Researcher: The binder covers a patch of helices and loops on EF-hand calcium-binding domain-containing protein 1-like, from Eumetazoa.

The target, possibly one domain of that protein: MAGLIIKKNHAKLAESLYKSTHFEKTEVEKLLAIFRELIPNQKAKMDRIKFRAILHNTFQMTDDILMDRIFRAFDRDNDSNISMEEWINGLSVFLRGTLDEQTRYCFDVYDLNSNGFITREEIFHMLKNTLIKQPSEEDPDEGVKDLVEITLKKMDFDHDNRVSYADFKQAVEEEPLLLEAFGPCLPDQEHVDLFTKQFCGAS

The starting 75-residue minibinder: MRERLRRVAEGSEGLPADVRERMWALVNDESLSDAELIRRFRALLEDAYDHGRYADRQFLAQAQLVVLALEAEQQ

Predicted starting complex, target first:
Amino acid sequence: MAGLIIKKNHAKLAESLYKSTHFEKTEVEKLLAIFRELIPNQKAKMDRIKFRAILHNTFQMTDDILMDRIFRAFDRDNDSNISMEEWINGLSVFLRGTLDEQTRYCFDVYDLNSNGFITREEIFHMLKNTLIKQPSEEDPDEGVKDLVEITLKKMDFDHDNRVSYADFKQAVEEEPLLLEAFGPCLPDQEHVDLFTKQFCGAS
Amino acid sequence: MRERLRRVAEGSEGLPADVRERMWALVNDESLSDAELIRRFRALLEDAYDHGRYADRQFLAQAQLVVLALEAEQQ
Repeated sequence: MAGLIIKKNHAKLAESLYKSTHFEKTEVEKLLAIFRELIPNQKAKMDRIKFRAILHNTFQMTDDILMDRIFRAFDRDNDSNISMEEWINGLSVFLRGTLDEQTRYCFDVYDLNSNGFITREEIFHMLKNTLIKQPSEEDPDEGVKDLVEITLKKMDFDHDNRVSYADFKQAVEEEPLLLEAFGPCLPDQEHVDLFTKQFCGAS
Repeated sequence: MRERLRRVAEGSEGLPADVRERMWALVNDESLSDAELIRRFRALLEDAYDHGRYADRQFLAQAQLVVLALEAEQQ
């Protein structure tokens, strides 16, 4: 009985949510239905394991550390579960975010300690996994250290060996290509388009 | 200088063929000065970003970091 009452209130939830997102009301209703289908009937929220499976299977993400960070970026109240509200708000940015919204989102993913900064050590770790070949086979870590130094010179305007949100935002505004320099945290357009067909109006 | 951009081109196997061919054409054009090579390589990355598939963006971002390093060395 309580679950049925919660489901009948989904239309009211969609009415309250769509105005602050990039979705129409009917799109929110369909996204809530998808959320319900993805979790067992007795659960109200999506756990980390299910959410990571969606990132992997639907959006083709493979970096376990970044997928964990994306989950944390969706889980605004830090209860280790994704609520219906967090699902809708997170997907608004993830699928249809403006550059400003994407910049905040990517920064939050990369800010591993949630303290407002990306540290030199975090940058080193993220860049060490790059696909660009190093200048020399003798010491690949020296090439990564060089890239970290260049990154900090470009982004760390107050020279404290870390990148604040204001620093990151300025760098991306000057060089939009740098948005995902530390790793993929947004889906590619093909998978966005495929997922969008499940909730976009016309068939 | 040119060798660092050559290594970027060597890693471009996942990009569309026209982008790869343009990269190799720049790196192999020995008539370009280092400054002109860097400038054209940057323009190529920006063009690929504006007109390319979203899936290529991680590589393009990392390639841009190499370009920014080379630009700083030209100062």

Modeller: That surface mixes hydrophobic residues, including Ile132, Ile150, Leu177 and Leu178, with acidic Glu175 and Glu180. The binder meets it mainly through helix 4. All structures and binding outcomes here are predictions, with no measurements behind them. Each mutant is built on the template, the best binder so far.

Researcher: Binder Tyr49, in helix 3, rests on target Leu177, and Gln58, in helix 4, on Gly183 and Pro184. With Y49R and Q58H, is binding increased, decreased or unchanged?

Modeller: Increased, by prediction, so this becomes the template. Both keep those contacts, His58 adds target Thr130, and binder Arg57 gains a hydrogen bond to Pro187's backbone. Broader coverage may help, but neither mutation can be credited alone.

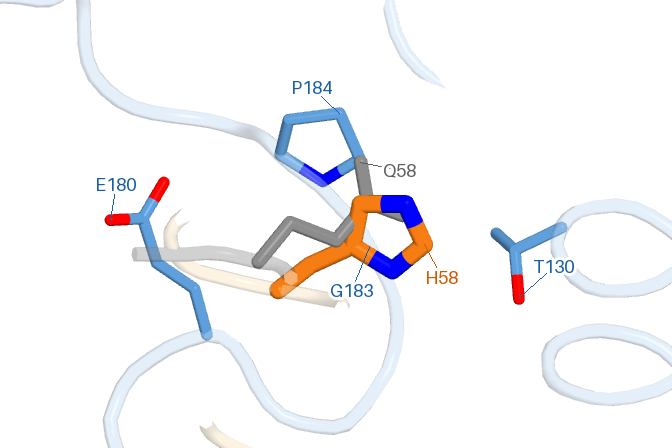
Q58H, with the old side chain gray, the new orange, and target Thr130, Gly183 and Pro184 blue. Each close-up shows one of several predicted models, with close polar atoms joined by dashes; the text goes by what most predictions agree on, which may be fewer bonds.

Researcher: Arg49 lies against target Leu177, and Ala61, in helix 4, against Leu178 and Ala181. Do R49M and A61W weaken binding?

Modeller: Yes, predicted binding falls sharply. Met49 only grazes Leu177, Trp61 meets target Glu180 and Ala181, and binder Gln64 loses its hydrogen bond to Glu175. Tryptophan may be too bulky here, though R49M could contribute.

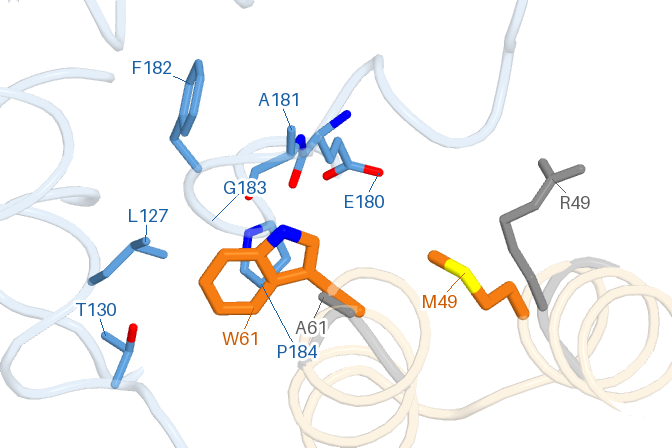
A61W and R49M, with the old binder overlaid on the new pose and target Glu180 and Ala181 shown.

Researcher: Glu46, in helix 3, sits near the target's like-charged Glu175. Would E46I, with A61V beside Leu178 and Ala181, hurt the binder's grip?

Modeller: Yes, modelled binding is much weaker. Ile46 reaches target Leu177, Val61 keeps only Ala181, and the binder shifts. Crowding at 61 could outweigh any relief from repulsion.

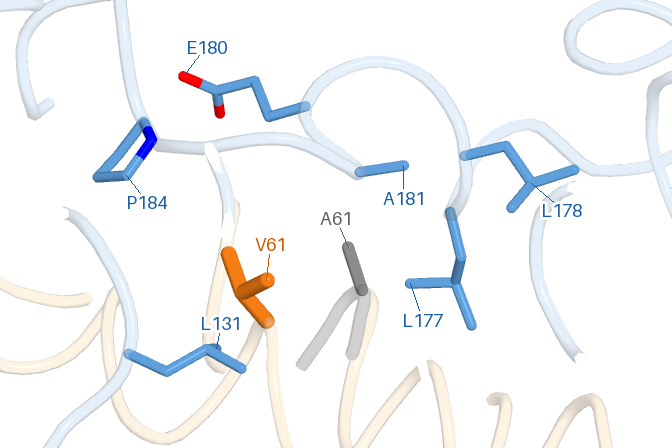
A61V among target Leu177, Leu178 and Ala181.

Researcher: Leu68, in helix 4, contacts target Lys154, Glu175 and Leu178. Say whether L68A raises binding.

Modeller: It doesn't; it greatly lowers predicted binding. Ala68 retains only Leu178, which binder Ala61 and Leu65 both lose. Leucine's bulk probably helps seat this stretch of helix.

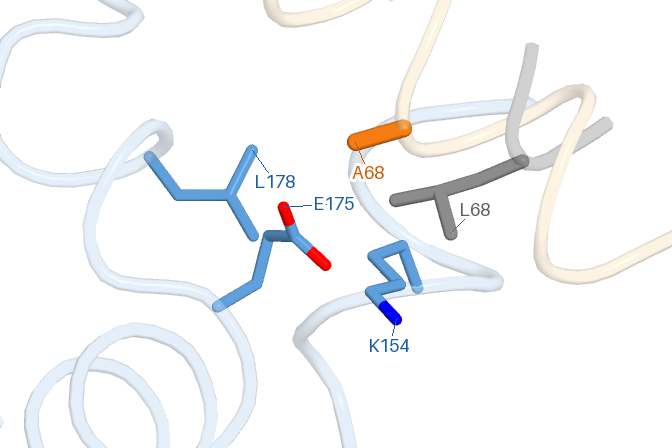
L68A with target Lys154, Glu175 and Leu178.

Researcher: His58 touches target Thr130, Gly183 and Pro184. How would you classify H58F?

Modeller: Predicted binding is about unchanged, and the template keeps histidine. Phe58 trades Thr130 for target Leu131 and Ala181, suggesting that either flat ring suits these loops.

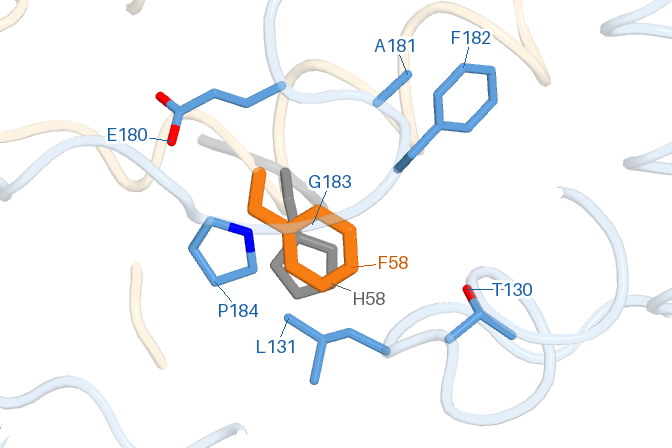
H58F amid target Thr130, Leu131, Ala181 and Pro184.

Researcher: Glu10, in helix 1, grazes target Pro135, and Arg42, in helix 3, forms a salt bridge with Glu175. Arg57, in helix 4, pairs with target Glu180 and hydrogen-bonds to the Leu186 and Pro187 backbone. Do E10L, R42M and R57F weaken binding?

Modeller: Yes, the prediction is far worse. The binder cannot be placed reliably, so its new contacts are unknown. Removing the arginines that pair with target acids is a plausible cause.

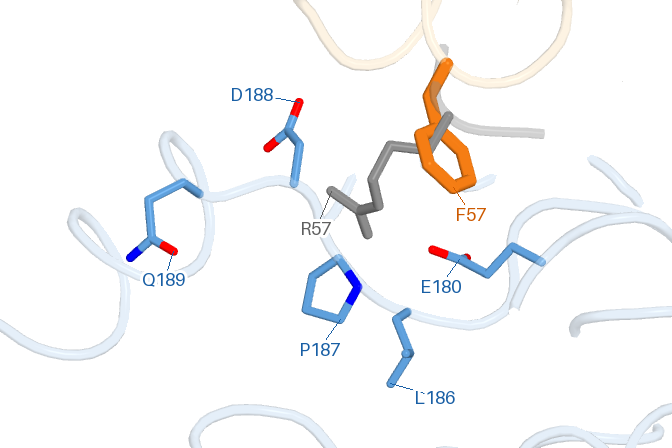
R57F with target Glu180, Leu186 and Pro187.

Researcher: Leu60, in helix 4, just brushes target Leu177. Would L60F hurt the grip?

Modeller: Yes, it is expected to weaken binding. Phe60 finds no lasting partner, while binder Arg53 loses Gln189 and Ala61 loses Leu178. The effect may be indirect; the contacts don't clearly explain it.

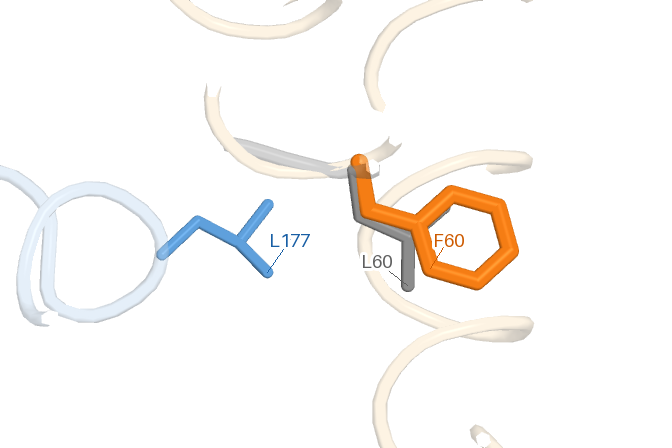
L60F with target Leu177.

Researcher: Does E46Q, removing the negative charge near target Glu175, raise binding?

Modeller: It doesn't; predicted binding is about flat, and the template stays. Gln46 skims target Leu177, with contacts gained and lost elsewhere. Removing the repulsion seems insufficient by itself.

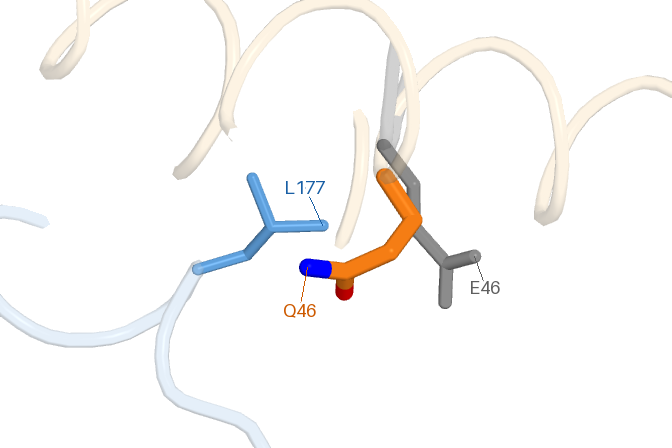
E46Q with target Leu177.

Researcher: Tyr54, in a binder loop, grazes target Asp188. His58 touches Thr130, Gly183 and Pro184, and Ala61 touches Leu178 and Ala181. Classify Y54A, H58L and A61H together.

Modeller: Computed binding is decreased. Ala54 brushes target Asp188 and Glu190, Leu58 moves to Ile132, and His61 meets Glu180 and hydrogen-bonds to Leu177's backbone. The binder shifts, and its Arg42 loses the Glu175 salt bridge. A larger residue at 61 may displace it.

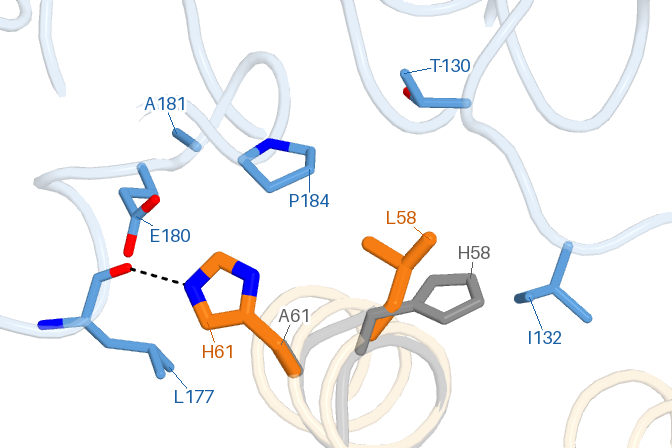
H58L and A61H near target Ile132, Leu177 and Glu180, with the old binder overlaid on the new pose.

Researcher: Leu45, in helix 3, skims target Leu177. Arg57 holds Glu180 and the Leu186 and Pro187 backbone, and Ala69, in helix 4, contacts Ile150. Do L45V, R57Y and A69M weaken binding?

Modeller: Yes, severely, in the prediction. Val45 and Met69 keep similar contacts, but Tyr57 hardly reaches Glu180. Losing arginine's charge and hydrogen bonds is the likeliest reason, though it isn't isolated.

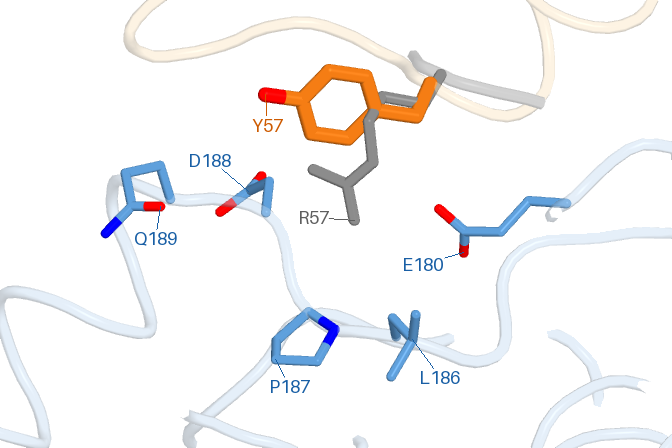
R57Y with target Glu180, Leu186 and Pro187.

Researcher: Arg4, in helix 1, grazes target Ile150, while Leu65, in helix 4, sits against Ile150 and Leu178. Would R4H with L65M hurt the grip?

Modeller: Yes, expected binding is far weaker. His4 makes no stable contact, and Met65 exchanges Leu178 for target Thr151. Branched leucine may fit this hydrophobic patch better than flexible methionine, but R4H could also matter.

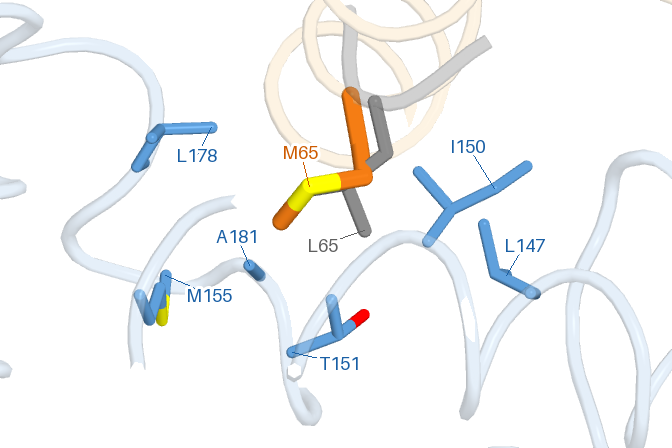
L65M among target Ile150, Thr151 and Leu178.

Researcher: Glu46 lies near target Glu175. Gln64, in helix 4, hydrogen-bonds to that acid and touches Leu177 and Leu178, while Ala69 meets Ile150. Say whether E46R, Q64Y and A69L raise binding.

Modeller: They do, by prediction, and all enter the template. Arg46 forms a salt bridge with Glu175, Tyr64 lies across Glu175, Leu177 and Leu178, and Leu69 reaches target Asp146. Binder Arg49 also gains a hydrogen bond to Pro176's backbone. Attraction at 46 may achieve what neutral glutamine doesn't, though the other mutations could supply the gain.

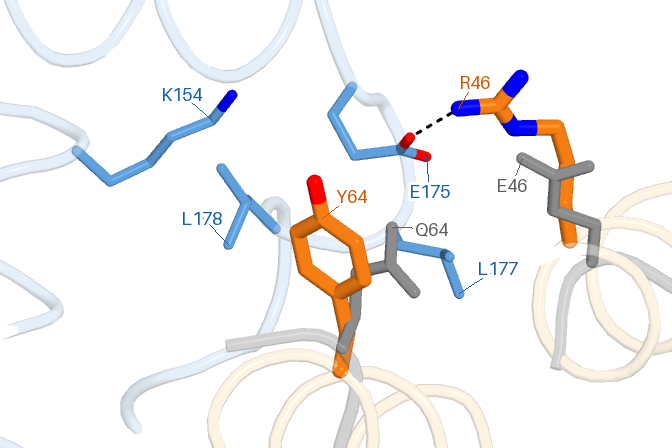
Q64Y and E46R with target Glu175, Leu177 and Leu178.

Researcher: Ala61 now rests only on target Ala181. Is binding increased, decreased or unchanged by A61G?

Modeller: Increased, as modelled, making this the template. Gly61 only brushes target Leu177 and Ala181, while binder Leu65 gains Ala181. Glycine usually destabilizes helices, but dropping the methyl group may let this one settle closer, consistent with the losses in mutants carrying larger residues here.

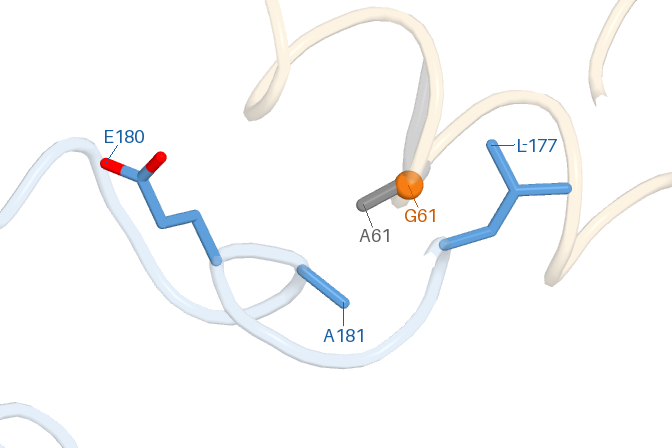
A61G with target Leu177, Glu180 and Ala181.

Researcher: Arg53, in the binder loop, touches target Gln189 and pairs with Asp193. Arg57 holds Glu180 and Pro187's backbone, and Gly61 skims Leu177 and Ala181. Do R53S, R57N and G61V weaken binding?

Modeller: Yes, predicted binding drops steeply. Ser53 and Asn57 have no lasting contacts, Val61 meets Glu180 and Ala181, and binder His58 loses its hydrogen bonds to the target backbone. Lost salt bridges and crowding probably combine.

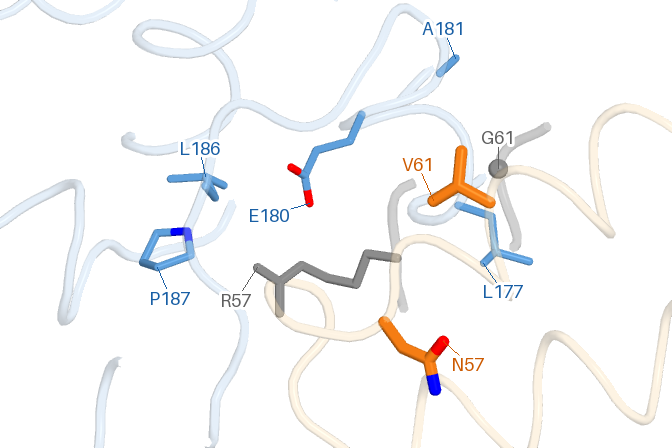
R57N and G61V with target Glu180, Ala181 and Pro187.

Researcher: Val8, in helix 1, leans on target Ile132. Would V8W hurt the grip?

Modeller: Yes, computed binding weakens. Trp8 still touches Ile132, but binder Leu65 loses target Leu127. The large ring may disturb neighbouring packing.

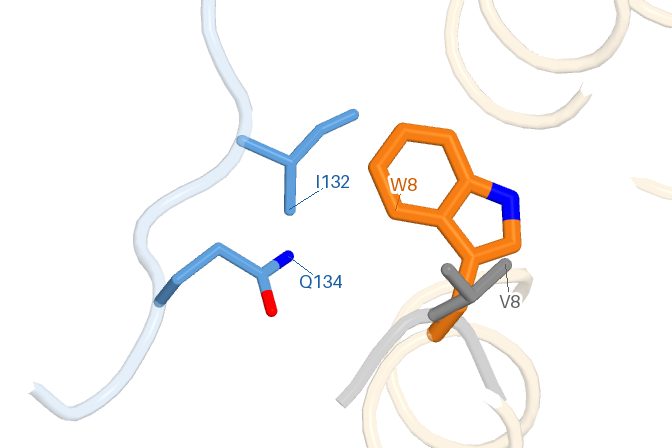
V8W with target Ile132 and Gln134.

Researcher: His51, in helix 3, has no consistent contact with the target. Does H51N raise binding?

Modeller: It doesn't; predicted binding is essentially flat, so the template stands. Asn51 also stays off the target, which probably explains it.

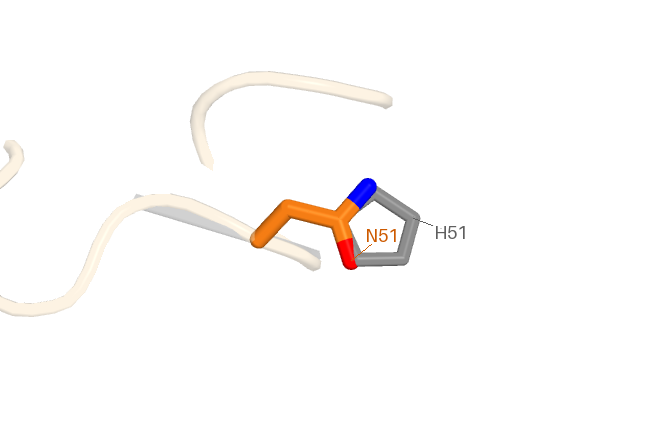
H51N, with no target residue near enough to draw.

Researcher: Which design is best overall?

Modeller: The one carrying E46R, Y49R, Q58H, A61G, Q64Y and A69L. It is predicted to bind far better than the start, with a confidently modelled interface.

Its sequence: MRERLRRVAEGSEGLPADVRERMWALVNDESLSDAELIRRFRALLRDARDHGRYADRHFLGQAYLVVLLLEAEQQ

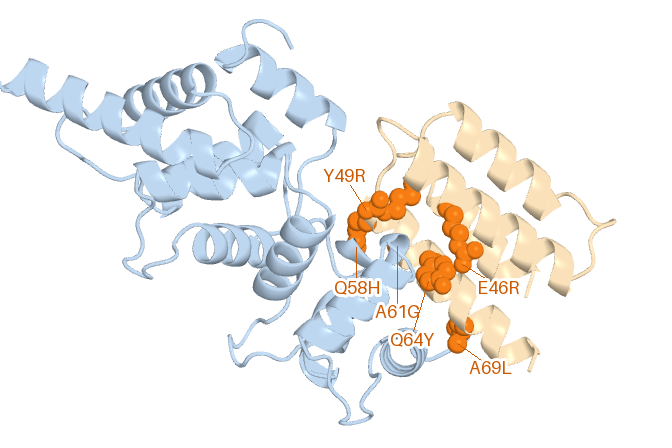
The final complex, with the target pale blue, the binder pale orange, and side chains that differ from the start as orange spheres.

Researcher: What does this target want from a binder?

Modeller: The predictions favor arginines facing its acids: binder Arg46 with Glu175, Arg53 with Asp193, and Arg57 with Glu180. They also favor a close-fitting helix 4, with a ring at 58 against target Gly183 and Pro184, glycine at 61, tyrosine at 64 over Leu177 and Leu178, and leucines at 65 and 68. Binder Val8, Phe59 and Gln62 cover target Ile132, while Arg49 bonds to Pro176's backbone.

Single mutations support Gly61 and Leu68 most directly; the case for the arginines, Tyr64 and Leu65 rests on combined changes. The predictions argue against enlarging position 61, trimming Leu68, replacing Arg57, or putting bulky aromatics at 8 or 60.